Design review of an antibody Fv against a Microviridae nonstructural protein

A phenylalanine on one of the target's strands marks this site, sitting just after a pair of prolines and meeting the antibody's heavy CDR3 loop. The target is a nonstructural protein from Microviridae, or possibly one domain of it.

Target sequence: MRLGVFTVRDEKVGLFLPPFYARNKGEAIRSFADAARNKDHNFAKYPEDFTLYELGTFDDETSTFELPIPARVASVSEVMPDIS

Starting Fv: VH: EVQLQQSGAELVRPGASVKLSCKASGYTSSNIIIHWVKQTPVHGLEWIGAINISSGVIVYNQKFKGKATLTADISSTTAYMELRSLTSEDSAVYFCISQELFGVTEYWGQGTTLTVSS VL: DIVMTQSPSSLAVSAGEKVTLSCKSSQSVFLKFIGINFLAWYQQKPGLSPTLLIYWASKRASGVPDRFTGSGSGTDFTLTITSVQAEDLAVYYCKQSLILQTFGGGTKLEIK

Structure prediction before any mutation:
């Protein structure tokens, strides 16, 4: 099975958080938005500072990574306007 | 304070299956990854795989595919590992480790001792 | 698969001495775009679960004393303990997490 590989960048310090796996981009966005709805989370505290990136794919059967140029997906602020 | 509570020691016969549990408490969200690690005197620590409790995404060490099956119950924040077709090579201490999806902090369970003997 | 090799397999030192533990990976664990070495060090005291000491090769985990220092990049990594204490009696493991996860074989540290 091929999984998407994602990470979050802290734009203020220019550092990336540990990468994580998701079945697709939509699942990664949901996880990102869920963290942002937790008001104790840094994503909620600093919604302009965190950006979700797609790094590539991981093939679970061969244990191989394909990590092209990372693609920006969304900031916390971009996923929060539609979440009450 | 995050805590991991693993199920108790198991004594089982070859050929059987066993299901080990790891309950996480103290987290404010279910965006948690649970890792499983096997420890033996001969091989030391070996990573088995991981499951995201919320999404159900699972990643295995290829060595343990077919031996281990990872599952989770999001409502109880509990991860499970089933080991099948047990042999003496499966006798080990098994640890679970929790990690927040967007964090670096990890917590280790106390370990579960599995003994496979006739 | 990335193989992790630790040396020495064991050593014994007097309290107050400096020790250096080696960990080498068969492939680089540095992900250039991210800027991170996916290398961690763990301490396992007798009868206890392992605990995280160092992550990303050189960052101390919360509560870890300053005498523990991680260094290195790519394939060659070092854990240095600058003034060994009696409570440092443990097995020390390195782990890579770039391609799945692989532990080294461990280094047993004894205090004379």
């Amino acid at each position: 099975m091929r999984l998407g590989v994602f990470t979050v960048r802290d734009e203020k310090v220019g550092l990336f958080l540990p990468p994580f796996y998701a079945r697709n981009k939509g699942e990664a966005i949901r996880s990102f938005a869920d963290a942002a709805r937790n008001k104790d989370h840094n994503f909620a505290k600093y919604p302009e500072d965190f950006t979700l990136y797609e790094l590539g794919t991981f093939d679970d059967e061969t244990s191989t990574f394909e990590l092209p140029i990372p693609a920006r997906v969304a900031s916390v602020s971009e996923v929060m306007p539609d979440i009450s | 304070e995050v805590q991991l509570q693993q199920s108790g020691a198991e004594l089982v016969r070859p050929g059987a299956s066993v299901k080990l549990s790891c309950k996480a408490s103290g987290y404010t969200s279910s965006n948690i990854i649970i890792h499983w690690v096997k420890q033996t005197p001969v091989h030391g620590l070996e990573w088995i795989g991981a499951i995201n409790i919320s999404s159900g995404v699972i990643v295995y060490n290829q060595k343990f595919k077919g031996k281990a099956t990872l599952t989770a119950d999001i409502s109880s924040t509990t991860a499970y590992m089933e080991l099948r077709s047990l042999t003496s090579e499966d006798s080990a201490v098994y640890f679970c480790i929790s990690q927040e999806l967007f964090g670096v902090t990890e917590y280790w369970g106390q370990g579960t001792t599995l003994t496979v003997s006739s | 698969d990335i193989v992790m090799t630790q040396s020495p397999s064991s050593l014994a030192v007097s309290a107050g001495e400096k020790v250096t533990l080696s960990c080498k990976s068969s492939q680089s664990v540095f992900l250039k775009f991210i800027g991170i070495n996916f290398l961690a060090w763990y301490q396992q005291k007798p009868g206890l679960s392992p605990t995280l000491l160092i992550y990303w090769a050189s960052k101390r985990a919360s509560g870890v004393p300053d005498r523990f220092t991680g260094s290195g990049s790519g394939t060659d990594f070092t854990l240095t303990i600058t003034s060994v204490q009696a409570e440092d009696l443990a097995v020390y493991y390195c782990k890579q997490s770039l391609i799945l996860q692989t532990f080294g074989g461990g280094t047993k540290l004894e205090i004379k």

That phenylalanine is target F20, and the site also takes in neighboring strands, helices and loops. Numbering is sequential along each chain, and antibody residues are always marked heavy or light. All structures here are computed, and the changes in binding are estimates that no experiment has checked. Each design is made from the incumbent, the best so far, and compared with it.

Design 1. The swap is V to Y at heavy position 57 in CDR2, where valine rests against target L3, Y21 and R23. Predicted binding is much weaker, and the starting Fv remains the incumbent. The tyrosine cannot be placed with confidence, so its contacts are unknown; the ring may be too large for the space valine fills.

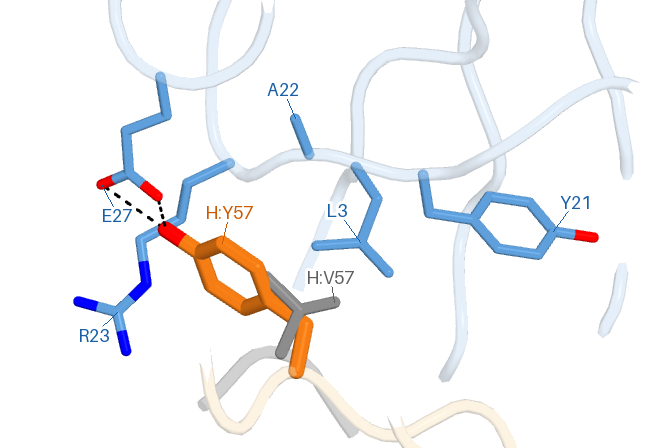
V to Y at heavy position 57, with the old side chain in gray, the new one in orange, and target L3, Y21, A22, R23 and E27 in blue. The close-ups each come from a single predicted structure, whose polar contacts are dashed; only those that persist from model to model count as bonds in the text.

Design 2. S to T at heavy position 55 in CDR2 comes with I to Q at light position 99 in CDR3. The serine's backbone hydrogen-bonds to target R23, and the isoleucine touches target F65. The modelled interface improves, and both swaps are carried forward. Threonine keeps the backbone bond and reaches target E27, glutamine stays against target F65, and light F33 picks up target I69. Threonine's added methyl may fill space beside the helix, though neither swap is tested alone.

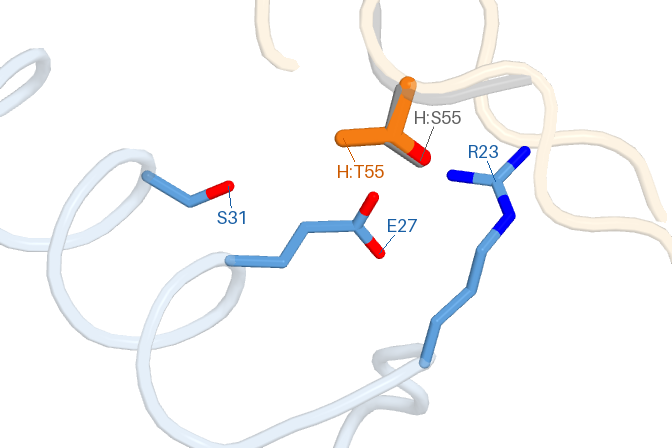
S to T at heavy position 55, with target R23, E27 and S31.

Design 3. F to P at light position 33 replaces a CDR1 ring that lies against target I69 and P70. Predicted binding is essentially unchanged, and the incumbent stays. Proline touches only target P70. Its restricted backbone might offset the lost contact by steadying the loop.

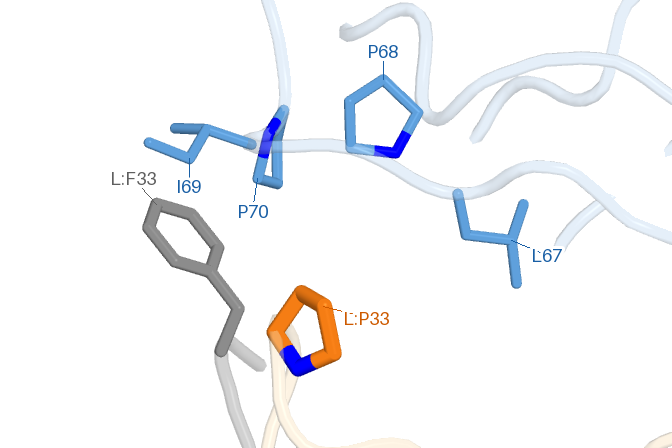
F to P at light position 33, beside target L67, P68, I69 and P70.

Design 4. This design pairs G to A at heavy position 103 with L to Y at light position 100, each in its chain's CDR3. The glycine grazes target P18, while the leucine sits against target F58 and F65. Predicted affinity falls, so neither swap is kept. Alanine still only grazes P18. Tyrosine keeps target F58 and hydrogen-bonds to target S63 but leaves F65, and light I36 loses target F16. The polar bond may be poor compensation for hydrophobic contact, although the alanine could also contribute.

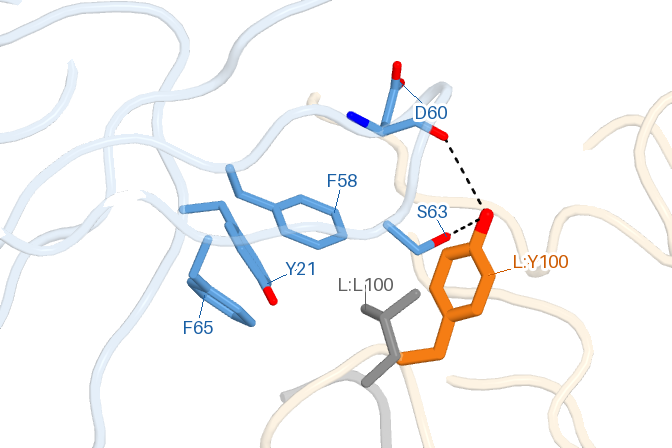
L to Y at light position 100, with target Y21, F58, D60, S63 and F65.

Design 5. V to Y at heavy position 57 is now made in the design 2 background, where valine touches target L3 and R23. The result is a large predicted loss, and the incumbent holds. Again the tyrosine has no reliable placement, which is consistent with limited room here.

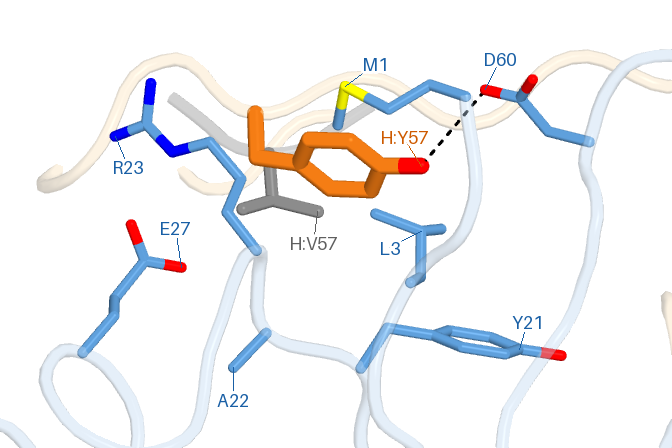
V to Y at heavy position 57, among target residues including L3, Y21, R23 and E27.

Design 6. V to Y at heavy position 59 alters a CDR2 residue that meets the rings of target Y21 and F58. The modelled interface deteriorates sharply, and valine is retained. Tyrosine keeps Y21 but loses F58, while light L100 gains a backbone hydrogen bond to target Y21. A compact, branched side chain probably fits against both aromatics in a way that the longer ring cannot.

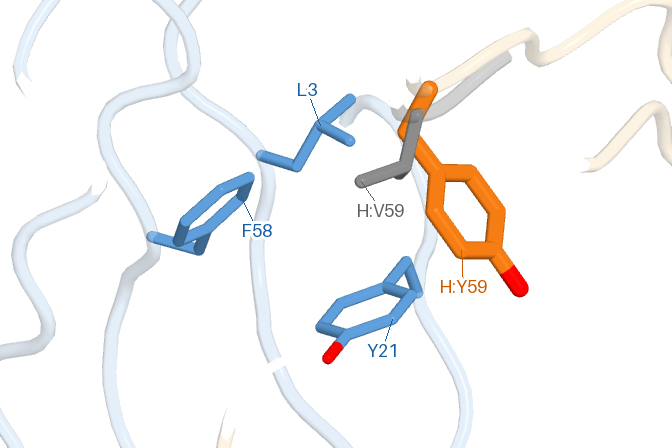
V to Y at heavy position 59, with target L3, Y21 and F58.

Design 7. The swap is S to T at heavy position 30, a CDR1 residue with no lasting contact with the target. Predicted binding is stronger, making this the new incumbent. Threonine makes no consistent contact either, so the contacts do not explain the gain. An effect on loop shape is possible.

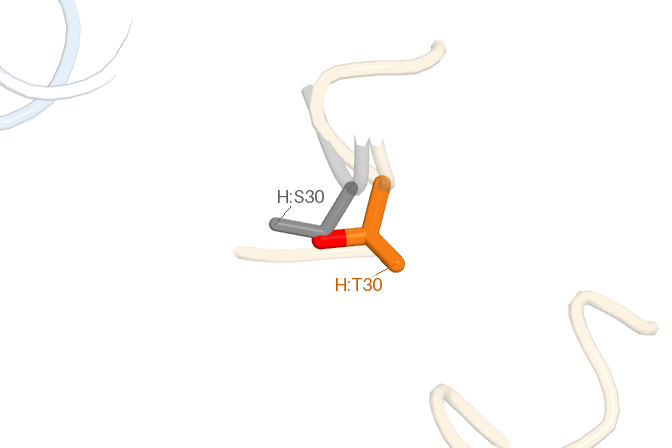
S to T at heavy position 30, with no target residue near enough to draw.

Design 8. V to L at heavy position 57 is combined with Q to Y at heavy position 99 in CDR3. In the incumbent, the valine touches target L3, Y21 and R23, and the glutamine brushes target P18. Predicted affinity falls steeply, and both swaps are dropped. Leucine keeps valine's partners and adds target A22, but tyrosine finds no steady partner. Heavy Q62 loses its hydrogen bond to target S63, and light W56 loses target F16 and L17. Extra bulk at either position may shift the Fv enough to loosen contacts elsewhere.

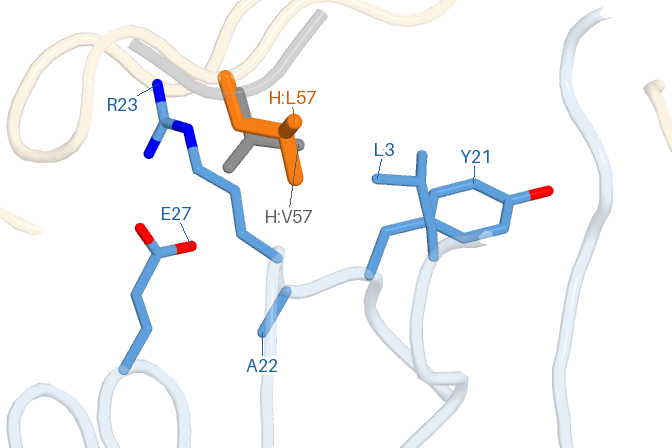
V to L at heavy position 57, with target L3, Y21, A22, R23 and E27.

Design 9. The swaps are I to V at heavy position 58 in CDR2 and F to L at heavy position 102 in CDR3. The isoleucine hardly reaches target L3, whereas the phenylalanine sits among target V8, F20, S31, F32, A35 and F43. Predicted binding is greatly reduced, leaving the incumbent in place. Valine remains marginal. Leucine touches target V8, L17, F20 and F43 but misses helix residues S31, F32 and A35. New contacts from heavy N31 and L101 to target S31, and from light I34 to target L55, do not compensate. An underfilled pocket is the likely cause, though the swaps are not separated.

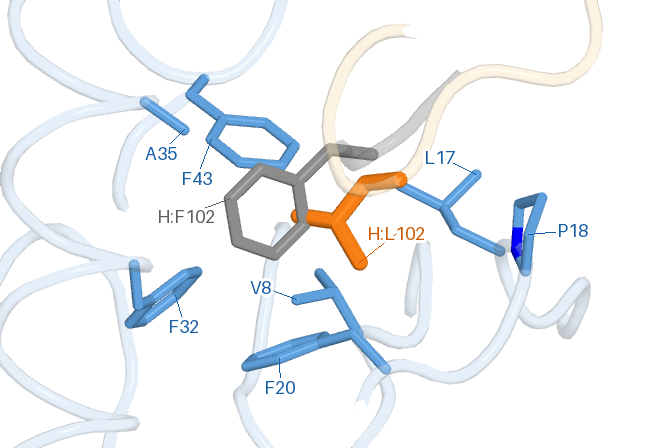
F to L at heavy position 102, among target residues including V8, L17, F20, F32, A35 and F43.

Design 10. I to V at light position 34 shortens a CDR1 side chain that leans on target F16. This gives a predicted loss, and isoleucine stays. Valine still meets F16, but light F33 loses target P68 and I69, and light W56 loses target L17. Isoleucine's extra carbon may help hold neighboring side chains in position.

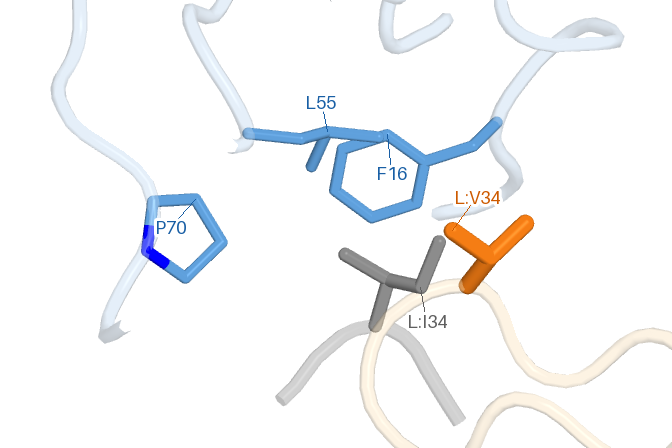
I to V at light position 34, with target F16, L55 and P70.

Design 11. I to Y at light position 36 changes another CDR1 residue in contact with target F16. Predicted affinity is about level, and the swap is not adopted. Tyrosine keeps F16, hydrogen-bonds to its backbone and adds target L15. Light I34 gains target L55 while light W56 loses target L17, so gains and costs may roughly cancel.

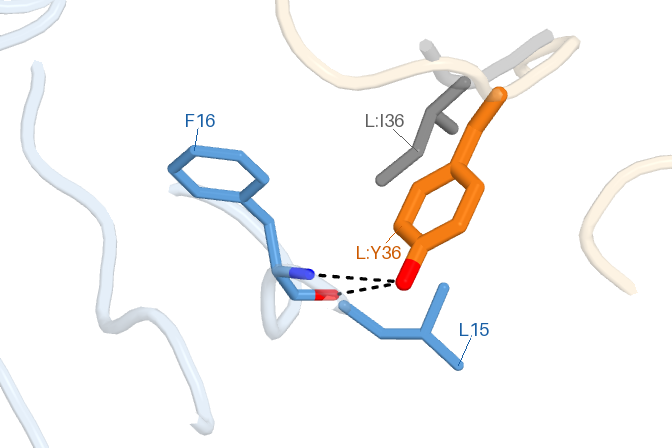
I to Y at light position 36, beside target L15 and F16.

Design 12. G to K at heavy position 56 in CDR2 accompanies F to Y at light position 38 in CDR1. The glycine skims target R23, and the phenylalanine rests on target P19. The modelled interface deteriorates, and the incumbent stands. Both new residues keep those contacts, while light I34 gains target L55 and light W56 loses target L17. The contacts say little about the cause; a positive charge near arginine, lost glycine flexibility or a partly buried hydroxyl could each contribute.

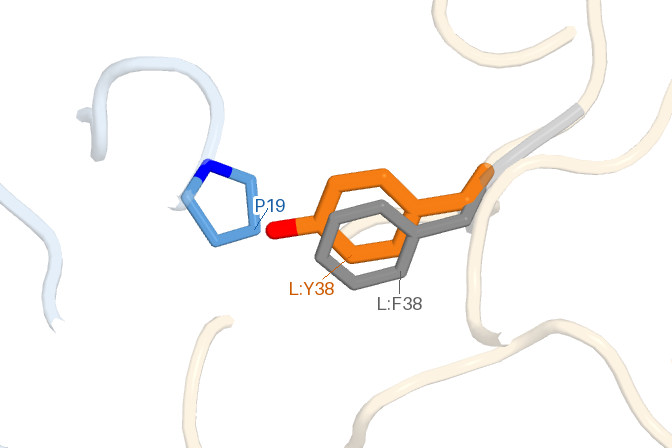
F to Y at light position 38, next to target P19.

Design 13. G to H at heavy position 103 replaces the CDR3 glycine that lightly touches target P18. Predicted affinity rises, and this design becomes the incumbent. Histidine lies against target H41, a loop residue that glycine does not reach. Its ring probably extends the contact surface beside heavy F102.

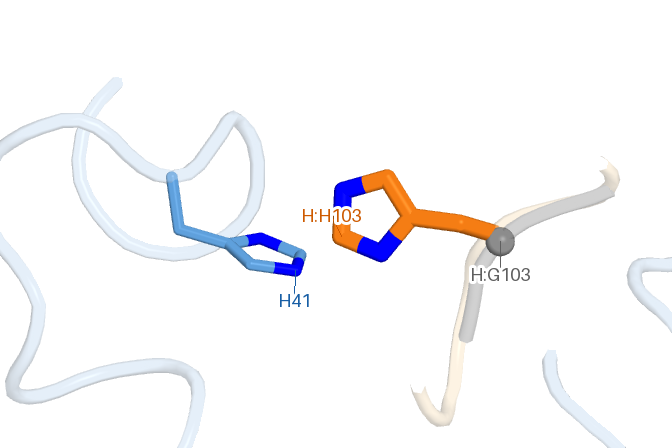
G to H at heavy position 103, with target H41.

Design 14. F to R at light position 33 is paired with W to L at light position 56 in CDR2. The phenylalanine covers target P68, I69 and P70, and the tryptophan spans target F16, L17 and P18. Predicted binding is reduced, and neither swap is carried on. Arginine keeps the same partners, but leucine only brushes target L15 and F16. Light I34 gains target P70, and heavy Q62 loses its hydrogen bond to the backbone of target E61. Losing the broad tryptophan ring seems the likelier cause, though arginine may share in it.

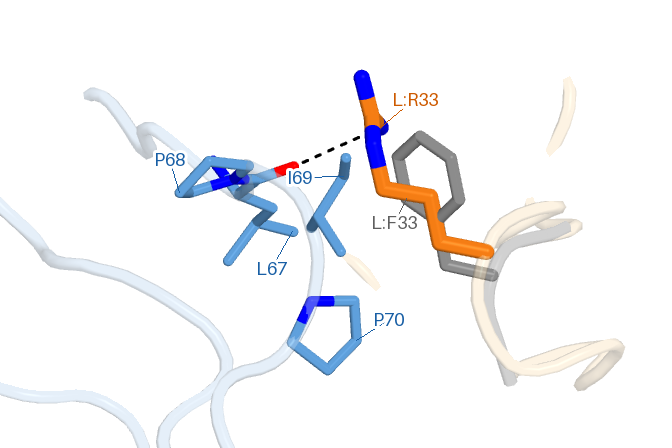
F to R at light position 33, along target L67, P68, I69 and P70.

Design 15. F to I at heavy position 102 is made alone, replacing the ring surrounded by target V8, F20, S31, F32, A35 and F43. A large predicted loss follows, so phenylalanine remains. Isoleucine retains only F43 of these and turns to target L17 and H41. Heavy N31 gains contact with target S31, and heavy Q99 hydrogen-bonds to the backbone of target P19. As with leucine, a smaller aliphatic side chain appears unable to span the pocket between strands and helix.

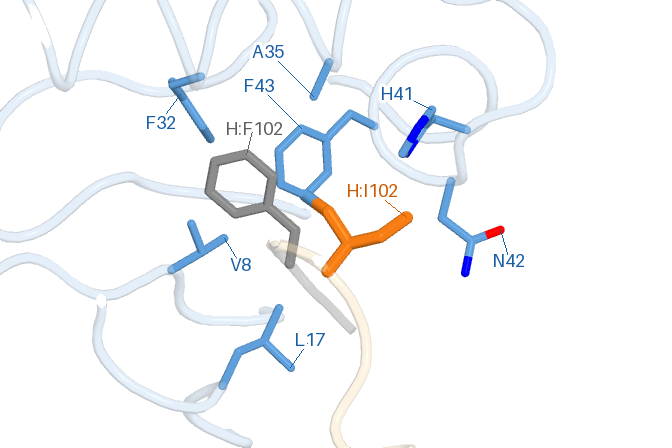
F to I at heavy position 102, among target residues including V8, L17, F32, A35, H41 and F43.

Design 16. The swap is F to L at light position 33, where the ring touches target P68, I69 and P70. Predicted binding is far weaker, and the incumbent is kept. Leucine holds only P70, and light L100 loses target F65. Proline also kept only P70 without a predicted penalty, in an earlier background, so the local contacts do not account for the size of this loss.

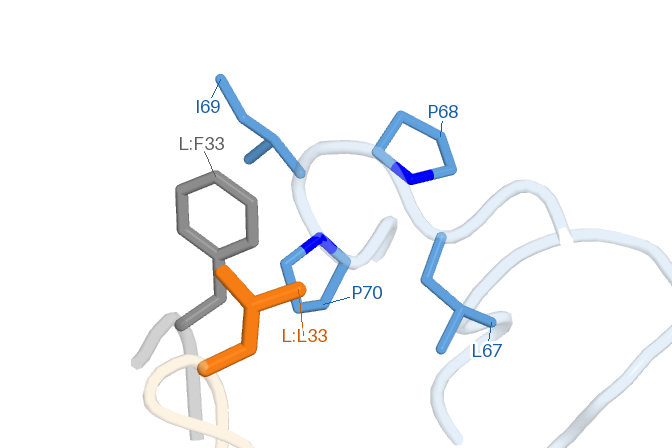
F to L at light position 33, with target L67, P68, I69 and P70.

Design 17. F to L at light position 38 comes with Q to G at light position 99. The phenylalanine contacts target P19, and the glutamine contacts target F65. The modelled interface deteriorates severely, and both swaps are discarded. Leucine has no persistent contact, glycine scarcely reaches F65, and light L31 and L100 lose target L67 and F65 respectively. Shrinking both side chains probably leaves gaps along the light chain's face, with each swap's share unknown.

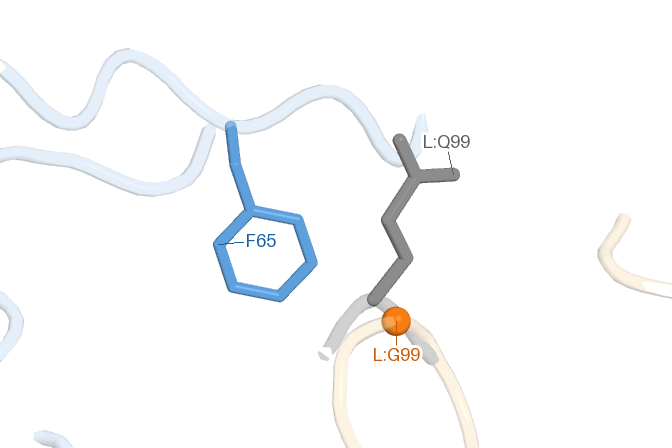
Q to G at light position 99, beside target F65.

The best overall is design 13, which carries S to T at heavy positions 30 and 55, G to H at heavy position 103, and I to Q at light position 99. Its predicted binding is much stronger than that of the starting Fv, and its interface is modelled with confidence.

Final Fv: VH: EVQLQQSGAELVRPGASVKLSCKASGYTSTNIIIHWVKQTPVHGLEWIGAINISTGVIVYNQKFKGKATLTADISSTTAYMELRSLTSEDSAVYFCISQELFHVTEYWGQGTTLTVSS VL: DIVMTQSPSSLAVSAGEKVTLSCKSSQSVFLKFIGINFLAWYQQKPGLSPTLLIYWASKRASGVPDRFTGSGSGTDFTLTITSVQAEDLAVYYCKQSLQLQTFGGGTKLEIK

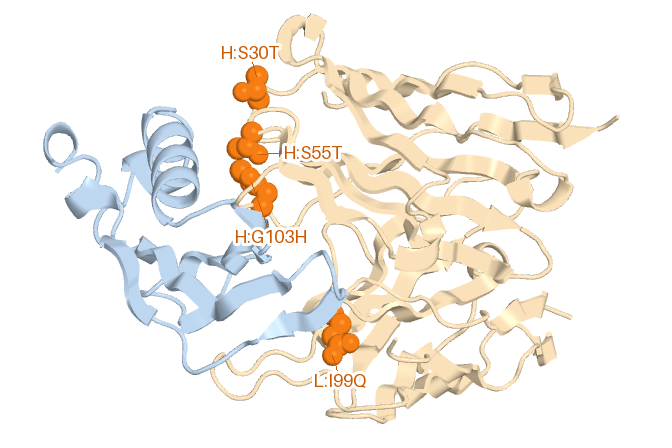
The whole final complex, with the target in pale blue, the Fv in pale orange, and side chains that differ from the start as orange spheres.

The predictions favor a largely hydrophobic face with closely matched side-chain sizes. Heavy position 102 is best served by phenylalanine, which fills the pocket around target V8, F20, F32 and F43, with histidine at heavy 103 reaching target H41. Heavy 57 and 59 favor compact valines against target L3, Y21, R23 and F58. Threonine is favored at heavy 30 for unclear reasons, and threonine at heavy 55 is supported jointly with glutamine at light 99. Framework residues heavy Q62 and K65 add hydrogen bonds around target D60, E61 and S63, but are never varied.

On the light chain, the predictions favor isoleucine at 34 against target F16 and phenylalanine at 33 along target P68 to P70, with proline at light 33 and tyrosine at light 36 about neutral where tried. Paired swaps suggest, less firmly, keeping aromatic rings at light 38 and 56 over target F16 to P19, and leucine at light 100 against target F58 and F65. The clearest things to avoid, by these estimates, are tyrosine at heavy 57 or 59, a smaller aliphatic residue at heavy 102, and leucine at light 33.